# Antibody Fv design against nucleoid-associated protein E3V55_01005

Target, the bacterial nucleoid-associated protein E3V55_01005: MKFDIDNILQQAQKMQSQLEKVQKELEEVEVEGSAGGGMVTVKVNGKQELTAIKIEPEVLSEDVEMLEDLVLAAINQAISRSKQSAEEHMQKVTGGLMGNLPGGMKMPFPGS

Starting Fv: VH: EVQLQQSGPELVKPGASVKMSCKASGYDPGARIWHWVKQKPGQGLEWIGYINLGKGDTKYNEKFKGKATLTSDKSSSTAYMELSSLTSEDSAVYYCARGALLQYWGQGTLVTVSA VL: DIVMTQSPATLSVTPGDRVSLSCRASQSIFRELHWYRQKSHESPRLLIKYASKLASGIPSRFSGSGSGSDFTLSINSVEPEDVGVYYCQNSVNSPLTFGSGTKLEIK

The two are predicted to dock like this:
Amino acid sequence: MKFDIDNILQQAQKMQSQLEKVQKELEEVEVEGSAGGGMVTVKVNGKQELTAIKIEPEVLSEDVEMLEDLVLAAINQAISRSKQSAEEHMQKVTGGLMGNLPGGMKMPFPGS
Amino acid sequence: EVQLQQSGPELVKPGASVKMSCKASGYDPGARIWHWVKQKPGQGLEWIGYINLGKGDTKYNEKFKGKATLTSDKSSSTAYMELSSLTSEDSAVYYCARGALLQYWGQGTLVTVSA
Amino acid sequence: DIVMTQSPATLSVTPGDRVSLSCRASQSIFRELHWYRQKSHESPRLLIKYASKLASGIPSRFSGSGSGSDFTLSINSVEPEDVGVYYCQNSVNSPLTFGSGTKLEIK
């Protein structure tokens, strides 16, 4: 009983450590979104944190509603790509750890 | 008004590469985004990508990654496109267009790929 | 990729007619829709930007309307010089995509 619980806890701690490493690695990933034929470009890291925005000067001849639309489009594109990158990294971590569980047991994760 | 002059027509063999140019002259309102567009005979328009002449940043239509390479020479206000590993599917007129909304167009460069 | 669908494929008209050309996007592109005309043996020319704004030097007989996914280019009174192929184009996201075109002919 205690021995089985200790093995499960050690695997959970290893999984948590791997997830923390992946989270830190995601900060180093950079993805880009763009809109308006390059008038607006946005960079986002793998944790969906905006890191840069670049607006071409020619957009200044348009009204503010057009600029707002372009910024939203570029951000949404960048966030979508960031989510895909994070999902791919998580699948690699989860897939590897699931193979280590005895008898195909699900990992006991407290909380979400 | 800015005028875009593209290089002349090209007749090339399959498997070869071709590099074409697009040079701006006249008044320059400062738009840095230069697009390339493909048009096969009797067909519609297909966006290849753009280059930001100021920084050299590029964006490609995924369909043309590995086929087209965009470069520029800021000092001469010239953009270049190289097409590699040519096939008959690459026979088309290739336009450059300047401005994020493709406001200014060159006259086009005809590329013919023939055995 | 956002698919731009134009209709009709060909439109035959008499000078002086009022005409409307349709463009539909496969998803909302807000007002990020631009119209070009390509005359025979020429490069395309920007007519309308952002669905409804006339480009510089374009006659007032041209107008555009629409937002979201359905757009219309109108010519109030067609002139013989308006013959050509009309393309709509999405600029909201990469890749930029063009419609298949509507050919305008004079009867």

The site includes a glycine loop (G36 to G38) with M39 beside it, an acidic stretch (E56, E58, E62, D63), and a helical face carrying M66, D69, L70 and A73. Numbering is sequential along each chain. All structures and effects here are computed, and none is measured. Each round mutates the best design so far and is compared with it.

## The CDR2 loops and their neighbors

Round 1 is heavy-chain D57->Y + light-chain K49->V + Y50->N. D57 forms a salt bridge with target K54, K49 grazes E62, and Y50 rests on E62 and M66. When these mutations are introduced, predicted binding declines. The variant has no reliable pose. Losing the charge pair or the aromatic cover could each be responsible.

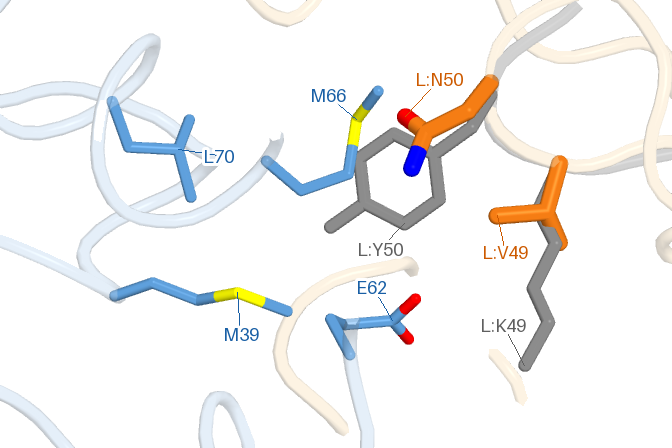
Light-chain Y50->N + K49->V on the earlier pose near target E62 and M66, with old side chains gray, new ones orange and target residues blue. In every panel, a dashed line is a polar contact in that particular model; a bond that most other predictions lack is treated as absent in the text.

Round 2, heavy-chain N52->Y, replaces a hydrogen-bond partner of target E56. For this variant, we'd expect weaker binding. Its placement is uncertain, and a ring is probably too large to reproduce asparagine's short-range bond.

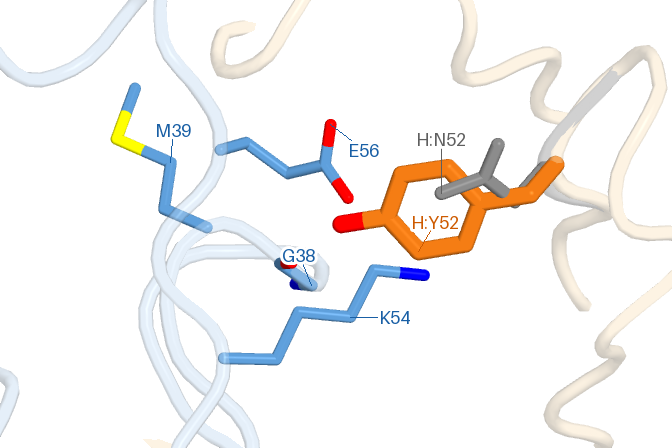
Heavy-chain N52->Y on the earlier pose, near target K54 and E56.

Round 3 is heavy-chain Y50->L + A100->T. Y50 lies against target G37 and G38, while A100 touches M39 and hydrogen-bonds to E58 through its backbone. Scoring the pair suggests poorer binding. No dependable pose emerges. Leucine may cover the glycines less well than a flat ring, or threonine may crowd M39.

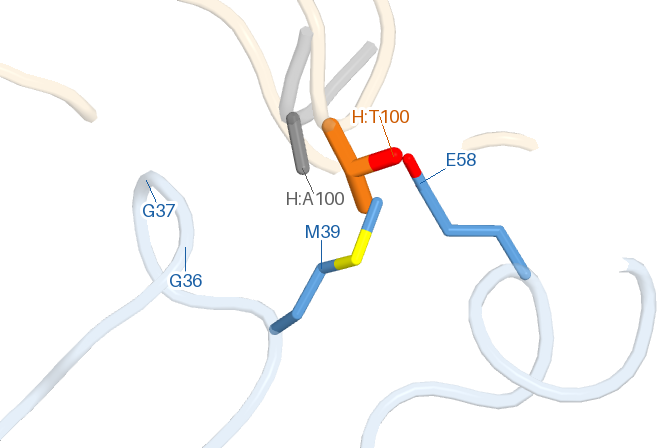
Heavy-chain A100->T on the earlier pose, near target M39 and E58.

Round 4 is heavy-chain K59->T + light-chain R31->L. K59 sits near the like-charged target R81, and R31 leans on M66. Predicted binding goes down. The model cannot place the variant firmly, but removing positive charge may be costly against so acidic a site.

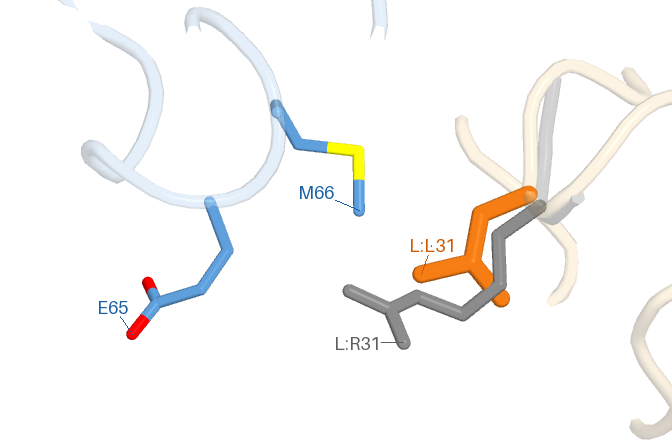
Light-chain R31->L on the earlier pose, near target E65 and M66.

## The CDR1 loops and the acidic surface

Round 5 is heavy-chain R32->K + light-chain E32->N. R32 pairs with target E56 and touches P57, while E32 contacts L70 close to the like-charged D69. With both introduced, predicted binding holds steady. K32 only brushes E56 and E58, and N32 only brushes D69, L70 and A73. Relief of repulsion may offset the lost salt bridge. Neither mutation is kept.

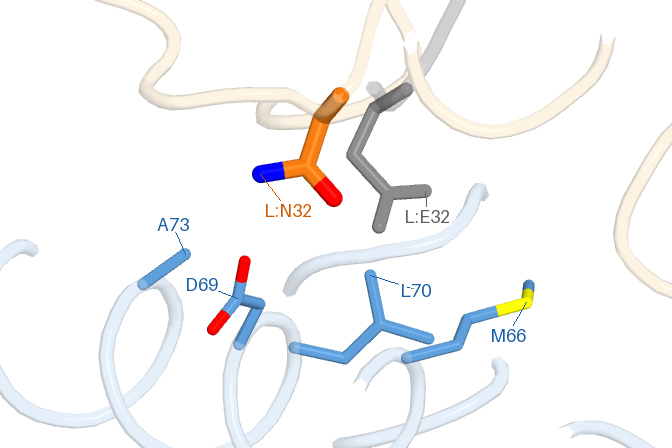
Light-chain E32->N beside target D69, L70 and A73.

Round 6, light-chain F30->Y, alters a ring that just reaches target D69. We'd expect this variant to bind more weakly. It lacks a trustworthy pose, and the slight original contact does not explain why a hydroxyl matters.

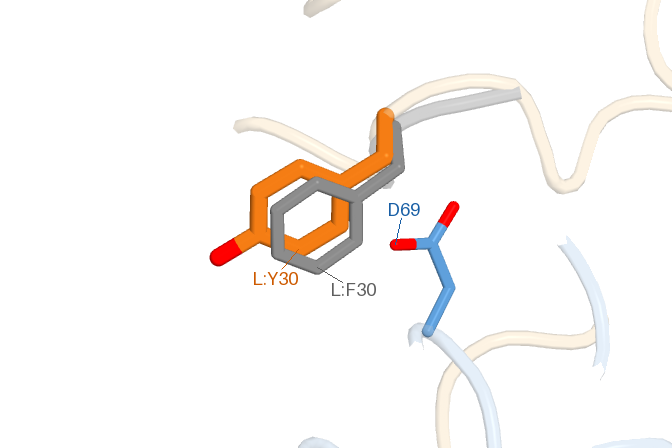
Light-chain F30->Y on the earlier pose, near target D69.

Round 7 is heavy-chain A31->K + light-chain S94->L. A31 grazes target E58, and S94 grazes S34 and Q77. Scoring suggests better binding, and both mutations are carried forward. The pose shifts: K31 lies along E58 and forms a salt bridge with it, and L94 meets G37. Heavy-chain Y50 also reaches M39, and light-chain R31 pairs with D69. The longer side chains plausibly close gaps, though their contributions cannot be separated.

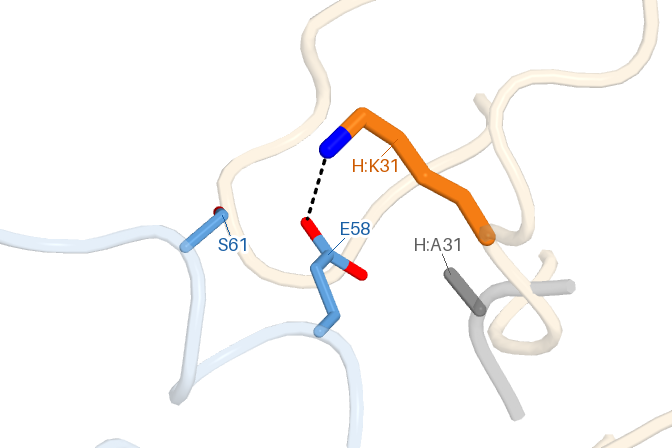
Heavy-chain A31->K beside target E58 and S61.

## The heavy-chain loops around target E58

Round 8 is heavy-chain R32->I + G99->K + A100->Y. R32 contacts target E56 and P57, G99 skims E58, and A100 contacts M39 and E58. Predicted binding drops. The pose is unresolved, with a lost salt bridge and added bulk in CDR-H3 both possible causes.

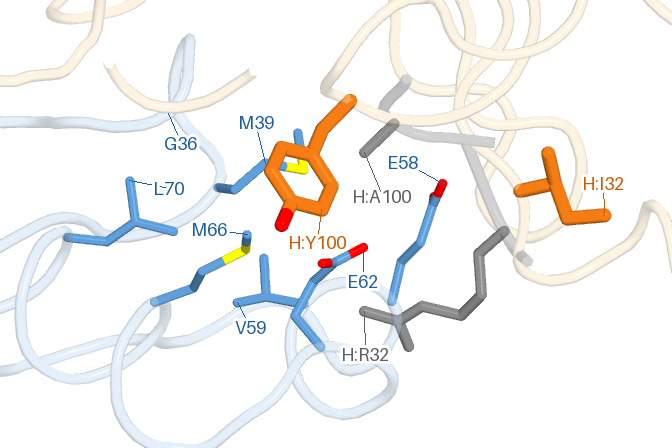
Heavy-chain A100->Y + R32->I with target M39, E58 and M66.

Round 9 is heavy-chain G99->S + Q103->L. G99 is barely in contact with target E58, while Q103 hydrogen-bonds to it. When the pair is introduced, modelled binding declines. S99 now bonds to E58, but L103 has no stable contact. Light-chain E32 gains A35 and heavy-chain I33 loses E56. The new bond apparently does not repay the losses.

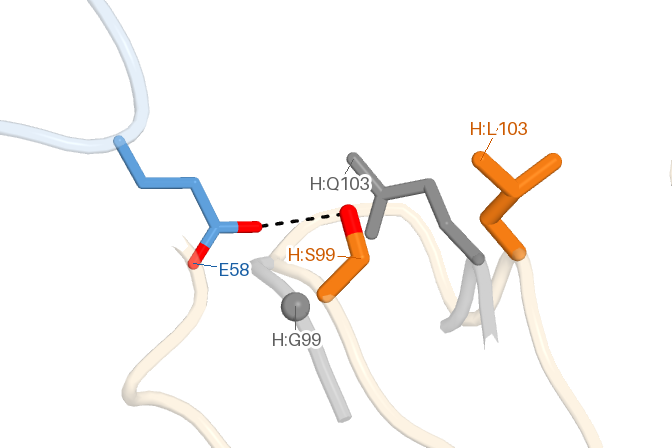
Heavy-chain G99->S + Q103->L beside target E58.

Round 10 is heavy-chain G99->R alone, at the same glycine next to target E58. For this variant, we'd expect weaker binding. No firm pose is found despite the complementary charge, so the loop may need glycine's small size or backbone freedom.

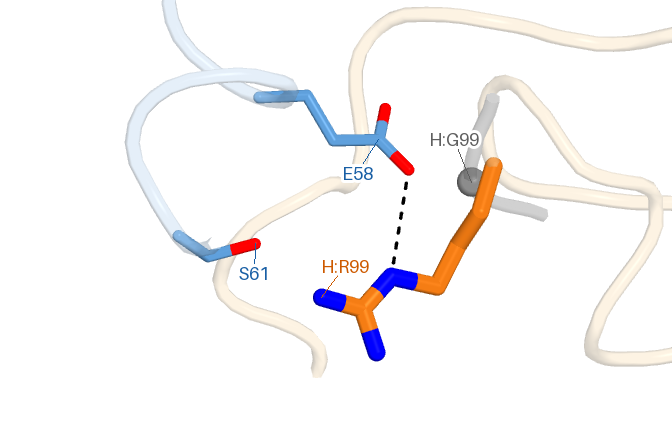
Heavy-chain G99->R near target E58 and S61.

Round 11 is heavy-chain K31->L + light-chain L94->T. K31 holds its salt bridge to target E58, and L94 covers G37. Scoring points to poorer binding. The placement is doubtful. Leucine cannot pair with a carboxylate and threonine offers less nonpolar surface, so either could contribute.

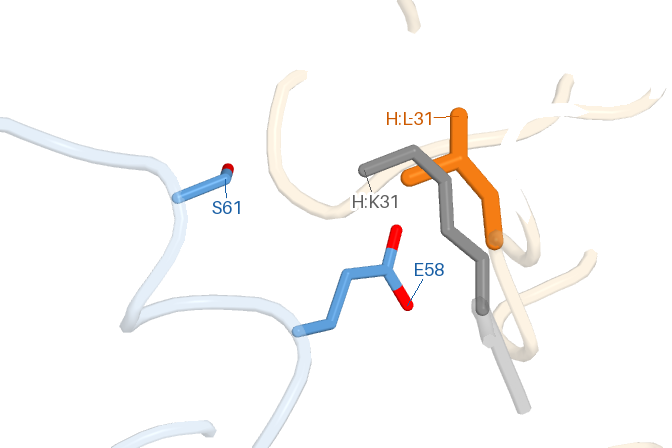
Heavy-chain K31->L near target E58 and S61.

## CDR-H3 and the light-chain face

Round 12 is heavy-chain G99->K + light-chain K49->Y + S91->L. G99 borders target E58, K49 now forms a salt bridge with E62, and S91 makes a backbone-to-backbone hydrogen bond with G37. Predicted binding goes down. Without a reliable pose, the lost charge pair cannot be distinguished from crowding at the other positions.

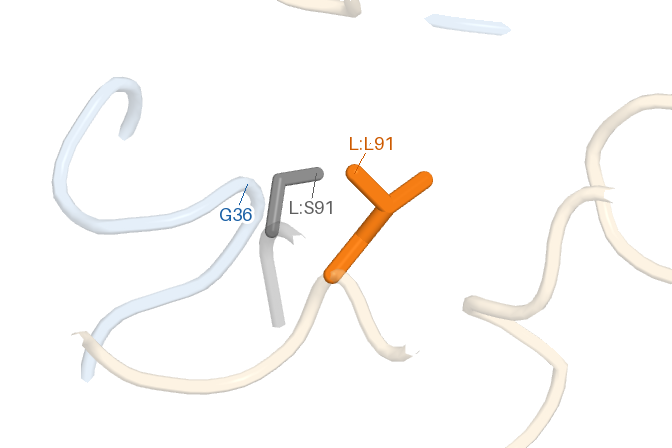
Light-chain S91->L beside target G36.

Round 13 is heavy-chain G99->N + light-chain Y50->R. G99 skims target E58, and Y50 lies over E62 and M66. With these introduced, computed binding declines. In a shifted pose, R50 pairs with D69, contacts E65 and M66, and bonds to the E65 backbone, while N99 makes no lasting contact. Heavy-chain L101 and light-chain F30 gain packing on the helix. However, heavy-chain Q103 loses its bond to E58, heavy-chain Y50 leaves M39, and light-chain E32 loses a bond to G36. These losses seem to outweigh the new salt bridge.

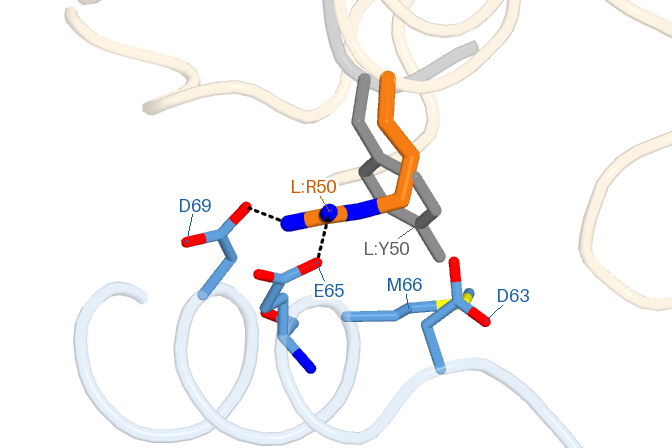
Light-chain Y50->R near target E65, M66 and D69, with the old binder laid onto the new pose.

Round 14 is light-chain R31->Q + Y50->R + N93->H. R31 pairs with target D69, Y50 covers E62 and M66, and N93 grazes G37. We'd expect far weaker binding. No credible pose results. Giving up the salt bridge and the ring together may undermine the hold on the helix.

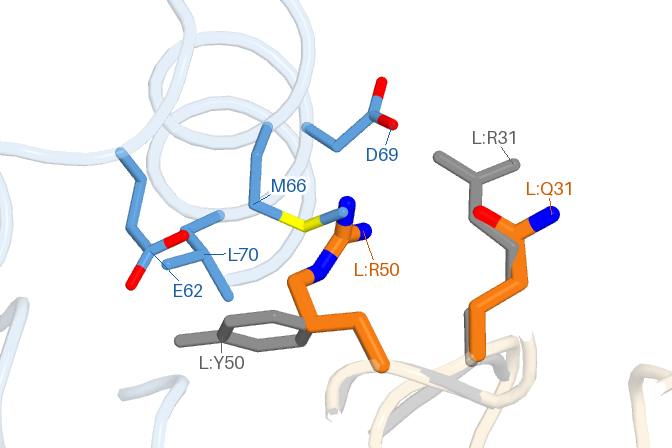
Light-chain Y50->R + R31->Q on the earlier pose, near target E62, M66 and D69.

## Around the glycine loop and the helix

Round 15, heavy-chain I33->P, replaces a side chain lying against target M39 and E56. Scoring suggests much poorer binding. The variant cannot be placed with confidence. Proline probably both removes packing and distorts CDR-H1.

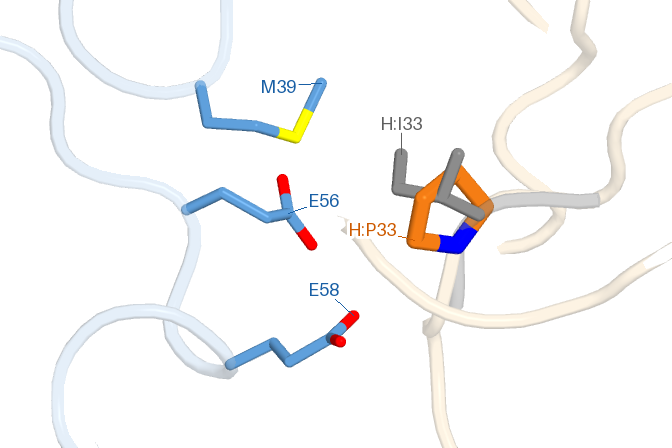
Heavy-chain I33->P on the earlier pose, near target M39 and E56.

Round 16 is light-chain E32->L. The glutamate touches target L70 and hydrogen-bonds to the G36 backbone. Predicted binding goes up sharply, and the mutation is kept. L32 nestles against M66, D69 and L70. Heavy-chain I33 and Y50 move from M39 onto the glycine loop, and light-chain R31 loses its salt bridge to D69. Leucine likely works by removing a negative charge near D69 while filling a nonpolar patch, which asparagine only brushed in round 5.

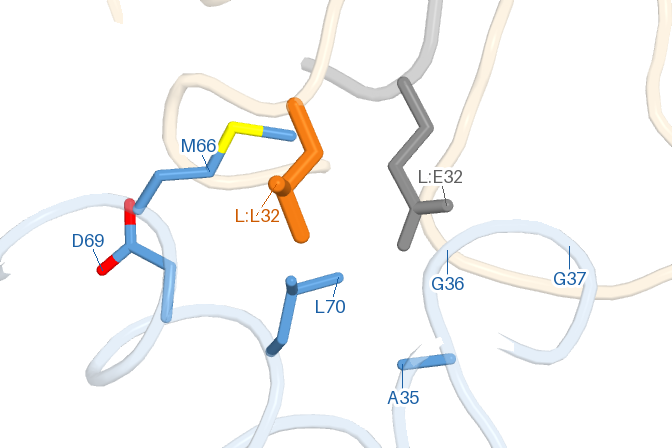
Light-chain E32->L beside target G36, M66, D69 and L70.

Round 17 is heavy-chain G30->L + A100->G + light-chain V92->Y. G30 grazes target E58, A100 contacts M39 and E58, and V92 bonds backbone-to-backbone with G36. When these are introduced, predicted binding improves, and all are carried forward. L30 lies on P57 and E58, G100 retains the backbone bond to E58, and Y92 rests on A73 and hydrogen-bonds to N76. Heavy-chain I33 regains M39 and H35 meets G37, while light-chain L32 loses M66. Wider coverage at the edges is a plausible reason, though no mutation is isolated.

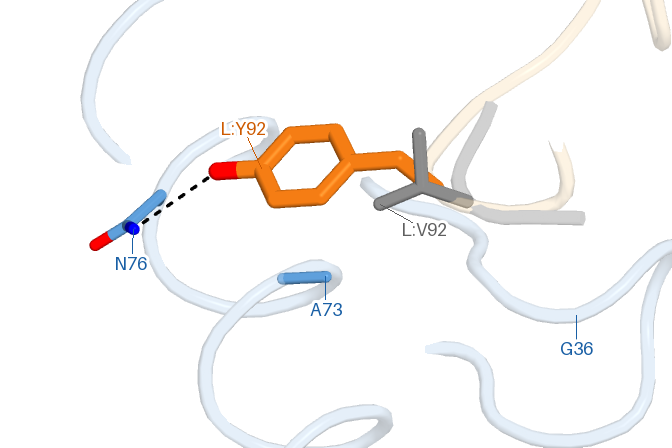
Light-chain V92->Y beside target G36, A73 and N76.

Round 18, light-chain L96->M, changes a residue resting on target G37. For this variant, we'd expect binding on par with the best design so far. M96 makes the same contact, and heavy-chain H35 gains a bond to the G37 backbone. The two nonpolar side chains appear interchangeable, and leucine stays.

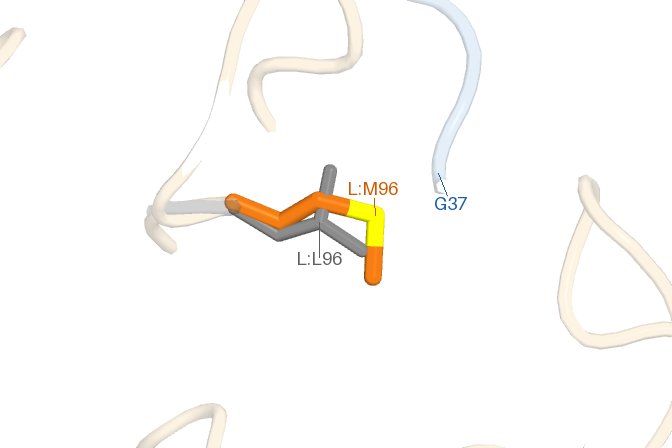
Light-chain L96->M beside target G37.

## The complete interface

The best design overall comes from round 17: VH: EVQLQQSGPELVKPGASVKMSCKASGYDPLKRIWHWVKQKPGQGLEWIGYINLGKGDTKYNEKFKGKATLTSDKSSSTAYMELSSLTSEDSAVYYCARGGLLQYWGQGTLVTVSA VL: DIVMTQSPATLSVTPGDRVSLSCRASQSIFRLLHWYRQKSHESPRLLIKYASKLASGIPSRFSGSGSGSDFTLSINSVEPEDVGVYYCQNSYNLPLTFGSGTKLEIK

It carries heavy-chain G30->L + A31->K + A100->G and light-chain E32->L + V92->Y + S94->L. Its modelled interface is confident, and its predicted binding is far better than the starting design's.

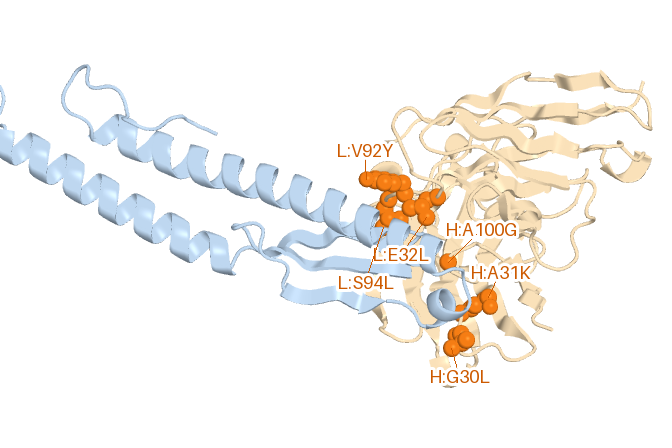
The final complex, with the target pale blue, the binder pale orange and side chains that differ from the start as orange spheres.

## What the target favors

On the helix, the predictions most clearly favor leucine over glutamate at light-chain 32, against target D69 and L70. Light-chain aromatics flank it, with F30 on L72 and A73, Y50 on M66 and D69, and Y92 on A73 and N76.

Along the acidic stretch, they favor positive charges and hydrogen-bond donors. Heavy-chain R32, N52 and K55 meet target E56, heavy-chain K31 and Q103 meet E58, and light-chain K49 and K53 pair with E62 and D63. Several of these were changed only in groups or not at all, so their individual value is uncertain.

Around the glycine loop and M39, they favor close nonpolar or aromatic packing from heavy-chain I33, H35, Y50 and L101 and light-chain L96, with light-chain S91 bonding to the target backbone.

The predictions argue against proline at heavy-chain 33, tyrosine at heavy-chain 52 or light-chain 30, and probably bulk at heavy-chain 100. Every variant replacing heavy-chain G99 also fares worse, even with a positive charge, so room to fit appears to matter as much as charge.